Edits to a minibinder against a Methylosinus nuclear transport factor 2 family protein

The target was a nuclear transport factor 2 family protein from Methylosinus.

Target sequence: MRDIVPIVEGLAKALDRDDFDAASCFLSEDCVYDTGGDVVTGRIAIIDSYRAASAWAHATFDEVVYESEIDRADVSDTSVAVIYTDRIRKGERWHTHKCRQTVDVDRRSGKVVAIAHGDFEGEAERLNAFFAACGVVRRARPES

Starting minibinder sequence: MLSEEEKEVARKFVEKVGEKEGLDEPVKVALLYVVESRAKDGLLKIADVERKNNSDDEEYYKILVAPYKNLFYGPKLR

All structures and effects on binding described here came from computation rather than measurement.

The binder edit F72Y was predicted to be deleterious relative to the starting design, which served as the template (the best design so far, on which each mutant was built and against which it was judged). F72, in helix 4, only grazed target R138 and R139. The mutant could not be placed on the target with confidence, and the sparse original contacts did not explain why an added hydroxyl should matter.

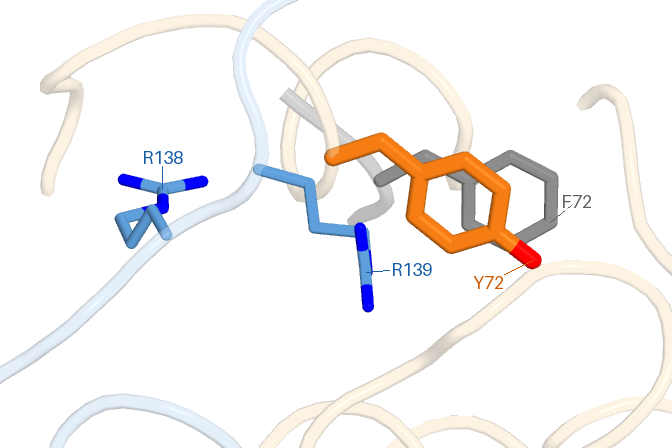
Binder edit F72Y beside target R138 and R139, with the old side chain in gray, the new one in orange and target residues in blue. Only one of the repeated predictions is pictured each time, with dashes for its possible hydrogen bonds; a bond that most other predictions lack is treated as absent in the text.

R38M, in helix 2 of the binder, was also predicted to be deleterious. In the template, the arginine lay against target D48 and formed a salt bridge with it, whereas the mutant had no reliable bound model. Methionine offers a long, flexible side chain without a charge, so the result suggested that the pairing with the aspartate was the useful part of this contact.

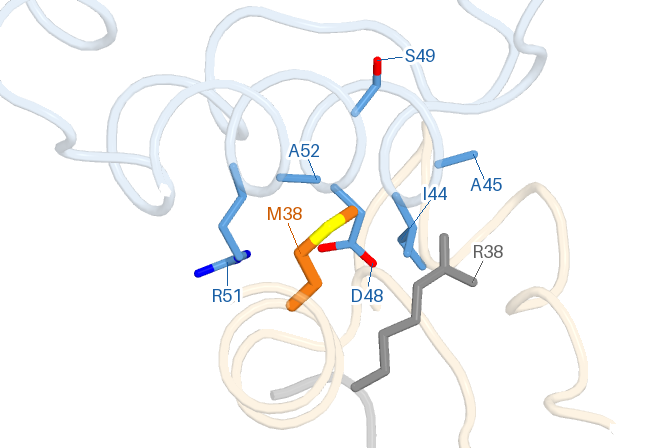
Binder edit R38M, with the mutant laid onto the template's pose, near target I44, A45, D48, S49, R51 and A52.

The helix 4 edit Y73F was predicted to be neutral and was not kept. Like the tyrosine, the phenylalanine made a backbone hydrogen bond to target R138 and rested against R139, R141 and P142 in the same target loop, although it no longer reached A140. Elsewhere, binder R78 gained a backbone hydrogen bond to target Y33 and exchanged its packing against target Y50 for packing against D86, while binder L77 lost its backbone hydrogen bond to target Y66. The hydroxyl at position 73 appeared dispensable, with the ring alone preserving most of the local fit.

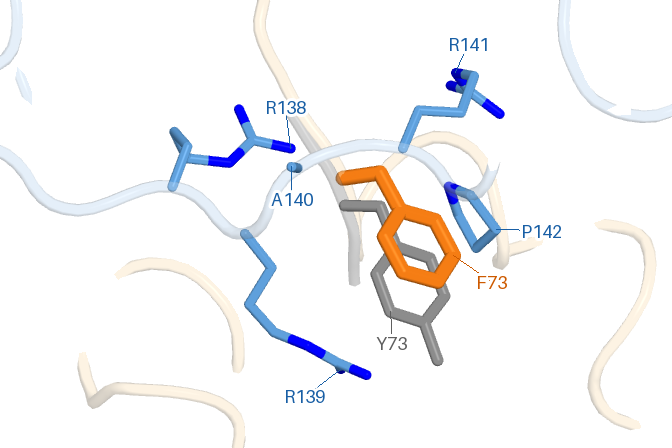
Binder edit Y73F alongside target residues R138 to P142.

A30I was predicted to be deleterious. This alanine in helix 2 of the binder sat against target A55 and W56, and with isoleucine in its place the binding mode became uncertain. A larger, β-branched side chain probably did not fit where the binder and target helices approached each other closely.

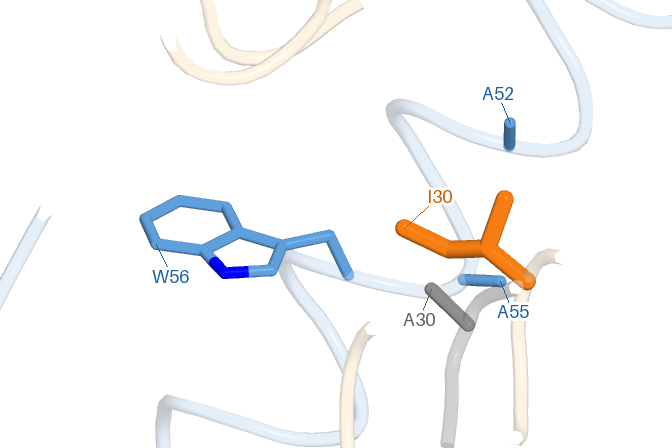
Binder edit A30I facing target A52, A55 and W56.

At the binder's C-terminus, R78Y was predicted to be deleterious. The arginine formed salt bridges with target D16 and D86, lay among target Y50, Y66 and Y84, and made a hydrogen bond to the backbone of target E67. No dependable pose emerged for the mutant. A site that combines acidic and aromatic residues suits the flat, positively charged guanidinium group, and a neutral tyrosine ring presumably could not make up for the lost charge.

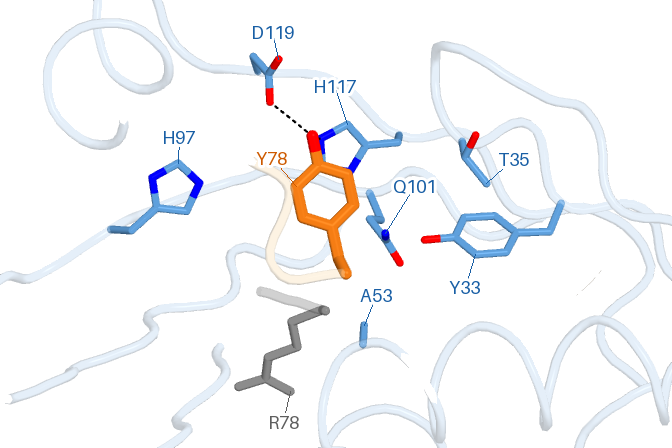
Binder edit R78Y with target Y33, T35, A53, H97, Q101, H117 and D119.

The neighbouring loop edit, L77K, was likewise predicted to be deleterious. Binder L77 nestled against target D86, I88, H97 and L127, with a backbone hydrogen bond to target Y66, while the lysine mutant could not be positioned reliably. Although the nearby aspartate might seem a natural partner for lysine, the likely cost was placing a charge against the nonpolar isoleucine and leucine of the target.

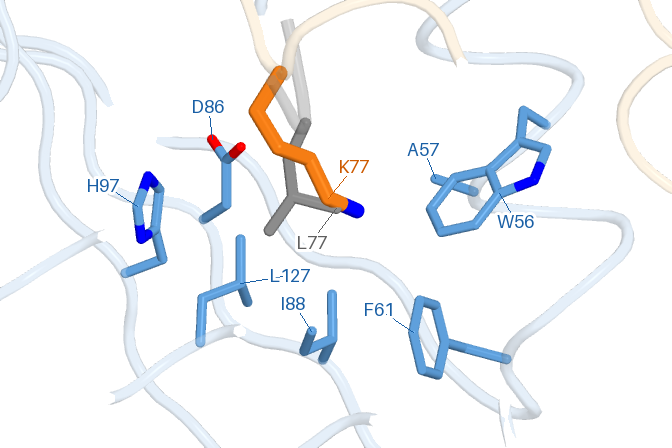
Binder edit L77K among target W56, A57, F61, D86, I88, H97 and L127.

S37A, in helix 2, was predicted to be beneficial, and this mutant became the template. The serine had made only marginal contact with target R51, whereas the alanine packed against it. A methyl group can sit comfortably on the aliphatic part of an arginine side chain, and alanine also favors a helix more than serine does. Either property could have contributed to the gain.

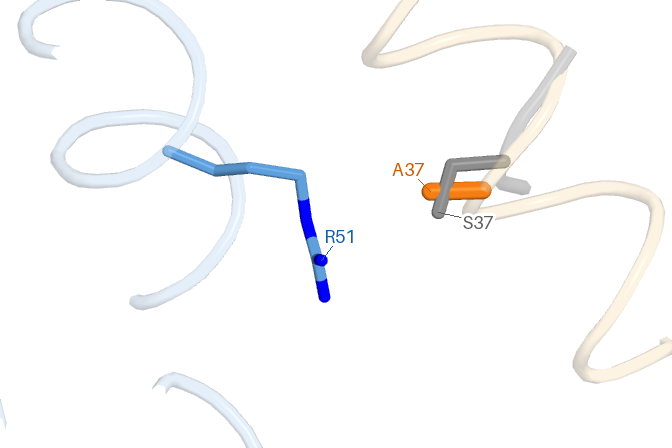
Binder edit S37A next to target R51.

On the S37A template, V34E was predicted to be strongly deleterious. The valine, on the contact face of binder helix 2, had been seated against target D48, R51 and A52, and the glutamate mutant gave no trustworthy bound arrangement. Glutamate would bring a negative charge into a closely packed spot beside target D48. Repulsion and the cost of stripping water from the carboxylate plausibly outweighed any attraction to target R51.

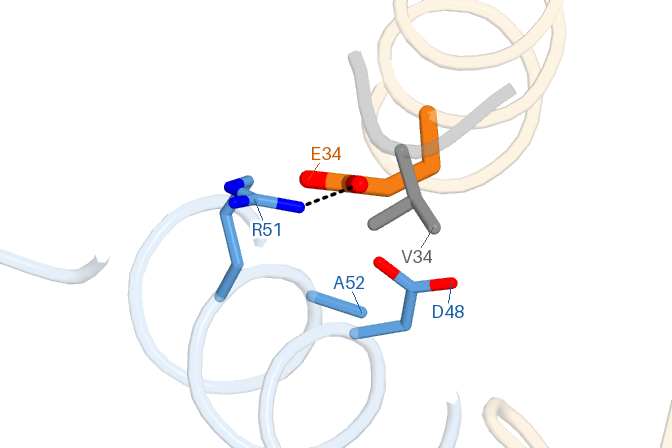
Binder edit V34E opposite target D48, R51 and A52.

Y33A was predicted to be strongly beneficial and was carried forward, making S37A+Y33A the template. The tyrosine in helix 2 had leaned on target R51 and A55, and the alanine retained only the R51 contact. Farther away, binder P75 gained packing against target A53 and a backbone hydrogen bond to target R138. Binder A30 lost its contact with target A55, and binder L77 lost its backbone hydrogen bond to target Y66. One interpretation was that the bulky ring had kept the binder from settling well on the target, so that a side chain could make contacts and still be a liability.

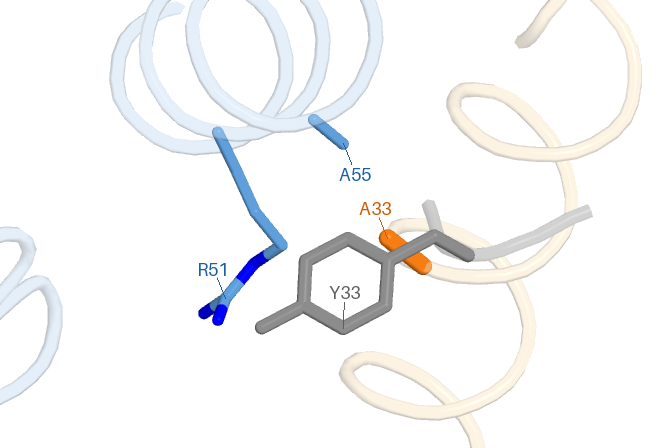
Binder edit Y33A beside target R51 and A55.

The V34T mutant was predicted to be deleterious. In this template the binder's valine touched target D48 and A52, but threonine kept only the D48 contact. Binder R38 gained packing against target D48, and binder D41 was no longer close to the like-charged target D21, yet these shifts did not compensate. Threonine has nearly the shape of valine, with a hydroxyl in place of a methyl group. Together with V34E, the result therefore pointed to a need for a nonpolar side chain at this position.

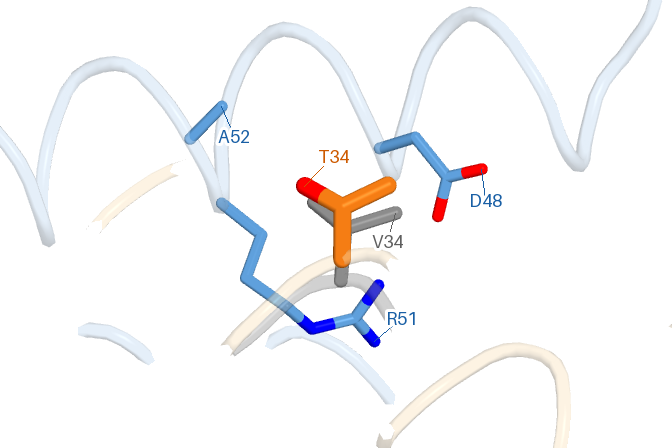
Binder edit V34T with target D48, R51 and A52.

I63K, in helix 4, was predicted to be neutral, and the template stayed as it was. Neither isoleucine nor lysine made a persistent contact with the target, although binder L77 regained its backbone hydrogen bond to target Y66. A new charge seemed to be tolerated at this position outside the interface.

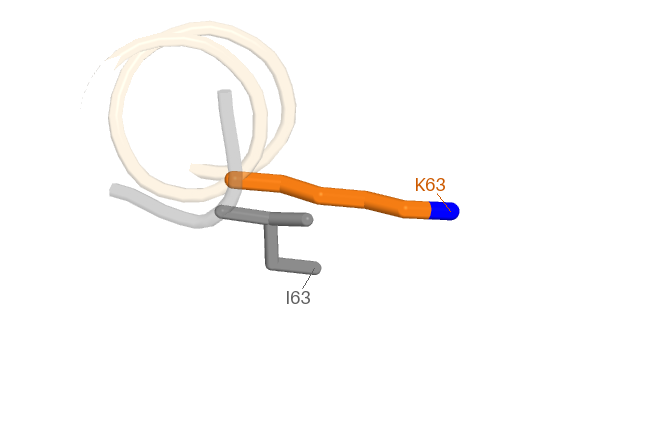
Binder edit I63K, with no target residue close enough to be drawn.

In helix 1, A10L was predicted to be beneficial, and the template became S37A+Y33A+A10L. Neither the alanine nor the leucine engaged the target in any consistent way, so the contacts did not explain the gain. The larger hydrophobic side chain may have improved packing within the binder, but this remained conjecture.

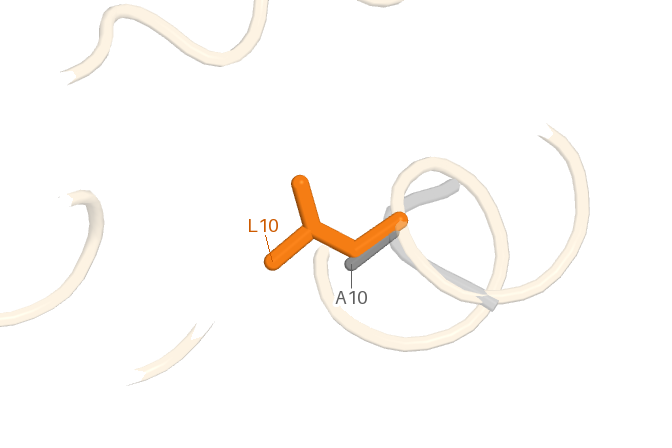
Binder edit A10L, with no target residue near enough to appear.

R38P was predicted to be strongly deleterious. The salt bridge from binder R38 to target D48 disappeared, and the proline made no lasting target contact. Binder D41 also ceased to lie near target D21, but relief of that like-charge pairing did not offset the damage. As with R38M, loss of the positive charge probably contributed. Proline additionally lacks the backbone NH needed for helical hydrogen bonding and may have distorted helix 2, which would account for the size of the penalty.

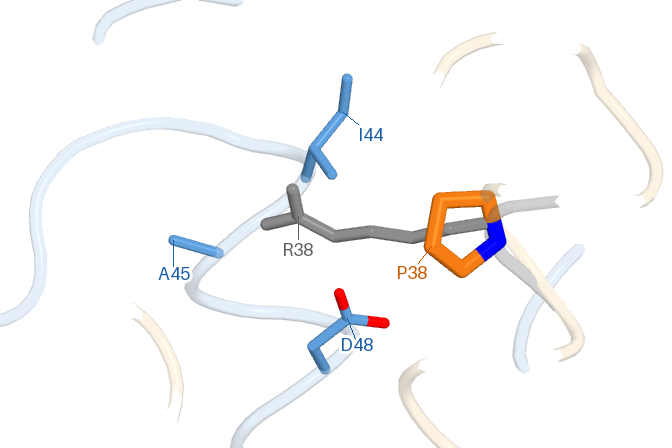
Binder edit R38P near target I44, A45 and D48.

The edit K76L, in the binder's C-terminal loop, was predicted to be neutral and was not retained. The lysine had rested on target T35 and H117, while the leucine instead met target A53 and W56. Binder P75 also lost its backbone hydrogen bond to target R138. The new hydrophobic contacts appeared roughly to balance the interactions given up.

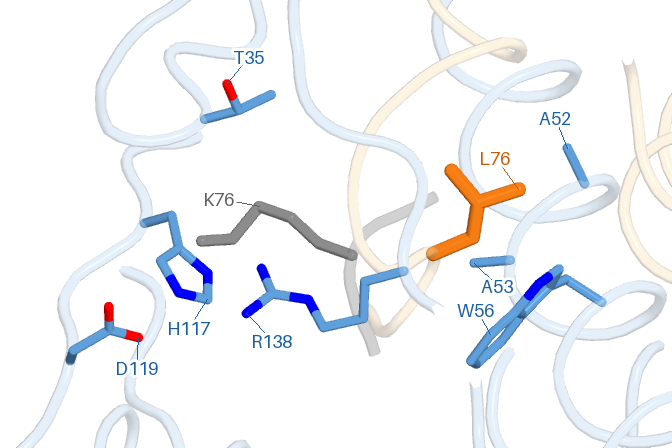
Binder edit K76L with surrounding target residues, including T35, A53, W56 and H117.

L23W, in the loop before helix 2, was also predicted to be neutral and left the template unchanged. Tryptophan lay against target R139, which the leucine had only brushed. New contacts formed between binder A30 and target A55, binder L71 and target S49, and binder F72 and target A52. In exchange, binder G22 lost its backbone hydrogen bond to target R139, and binder P26 and P75 parted from target W56 and A53, respectively. The larger ring thus seemed to redistribute the contacts without a net advantage.

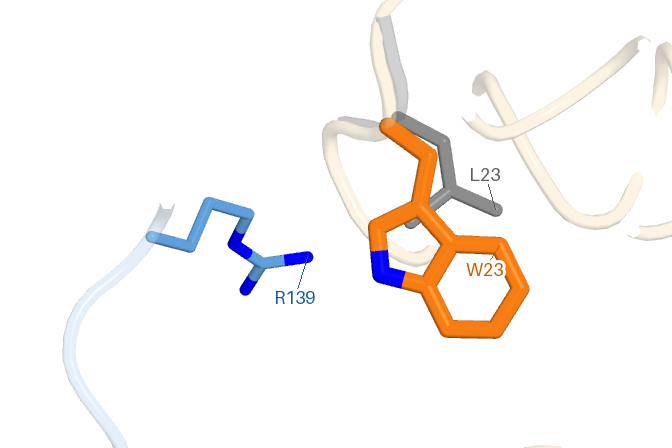
Binder edit L23W beside target R139.

For V29T, in helix 2, the effect was predicted to be neutral, and the valine was kept. Both side chains touched target A59, and no other contact changed. The same substitution had been unfavorable at binder position 34, which suggested that position 29 was more exposed and could leave a hydroxyl in contact with water.

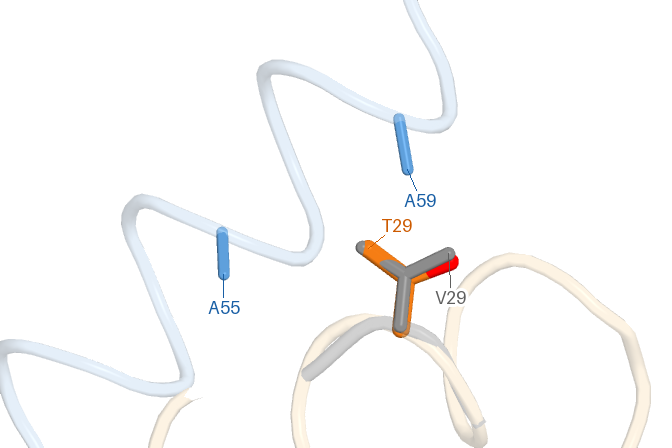
Binder edit V29T facing target A55 and A59.

The loop edit P75W was predicted to be neutral and was not adopted. The binder's proline had contacted target A53 and W56 and made a backbone hydrogen bond to target R138, of which the tryptophan preserved only the W56 contact. Meanwhile, binder Y73 gained packing against target A140, and binder L77 recovered its backbone hydrogen bond to target Y66. The loop apparently adjusted to the larger residue, with gains and losses that about cancelled.

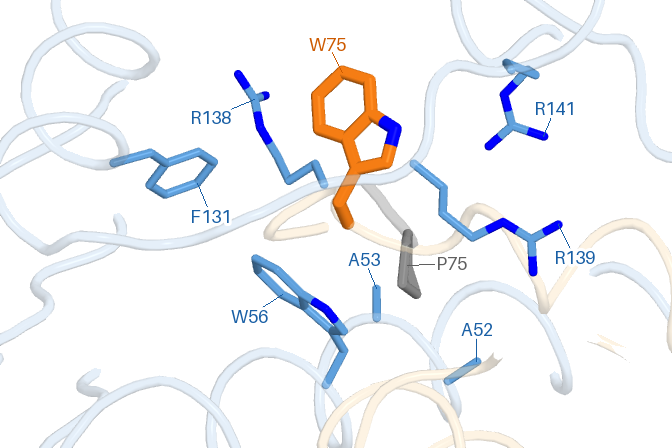
Binder edit P75W with nearby target residues, including A53, W56, F131 and R138.

The best design overall was S37A+Y33A+A10L, and these edits together were predicted to be strongly beneficial relative to the starting design. Its interface was modelled with confidence.

Final minibinder sequence: MLSEEEKEVLRKFVEKVGEKEGLDEPVKVALLAVVEARAKDGLLKIADVERKNNSDDEEYYKILVAPYKNLFYGPKLR

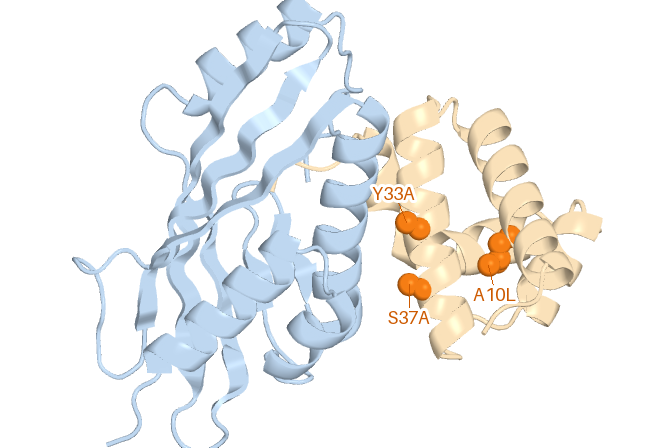
The whole final complex, with the target in pale blue, the binder in pale orange and the side chains that differ from the start as orange spheres.

Taken together, the predictions favored a binder that laid a compact, nonpolar face of helix 2 along the target helix bearing D48, R51, A52 and W56. That face did best with alanine at binder positions 30, 33 and 37, valine at 34, and arginine at 38 to pair with target D48. The binder's C-terminal loop supplied another anchor, with hydrophobic L77 against target I88, H97 and L127, and positively charged R78 among target D16, D86 and the neighbouring tyrosines. In helix 4, phenylalanine was preferred to tyrosine at position 72, while either ring served at 73 against the target loop from R139 to P142. Away from the interface, leucine was favored over alanine at binder position 10.

Binder positions 23, 29, 63, 75 and 76 accepted the substitutions tried without a clear predicted gain or loss. The predictions argued against bulky side chains at binder positions 30 and 33, polar or acidic ones at 34, and lysine at 77. They also disfavored giving up the arginine at 38 or 78, especially for a proline within helix 2.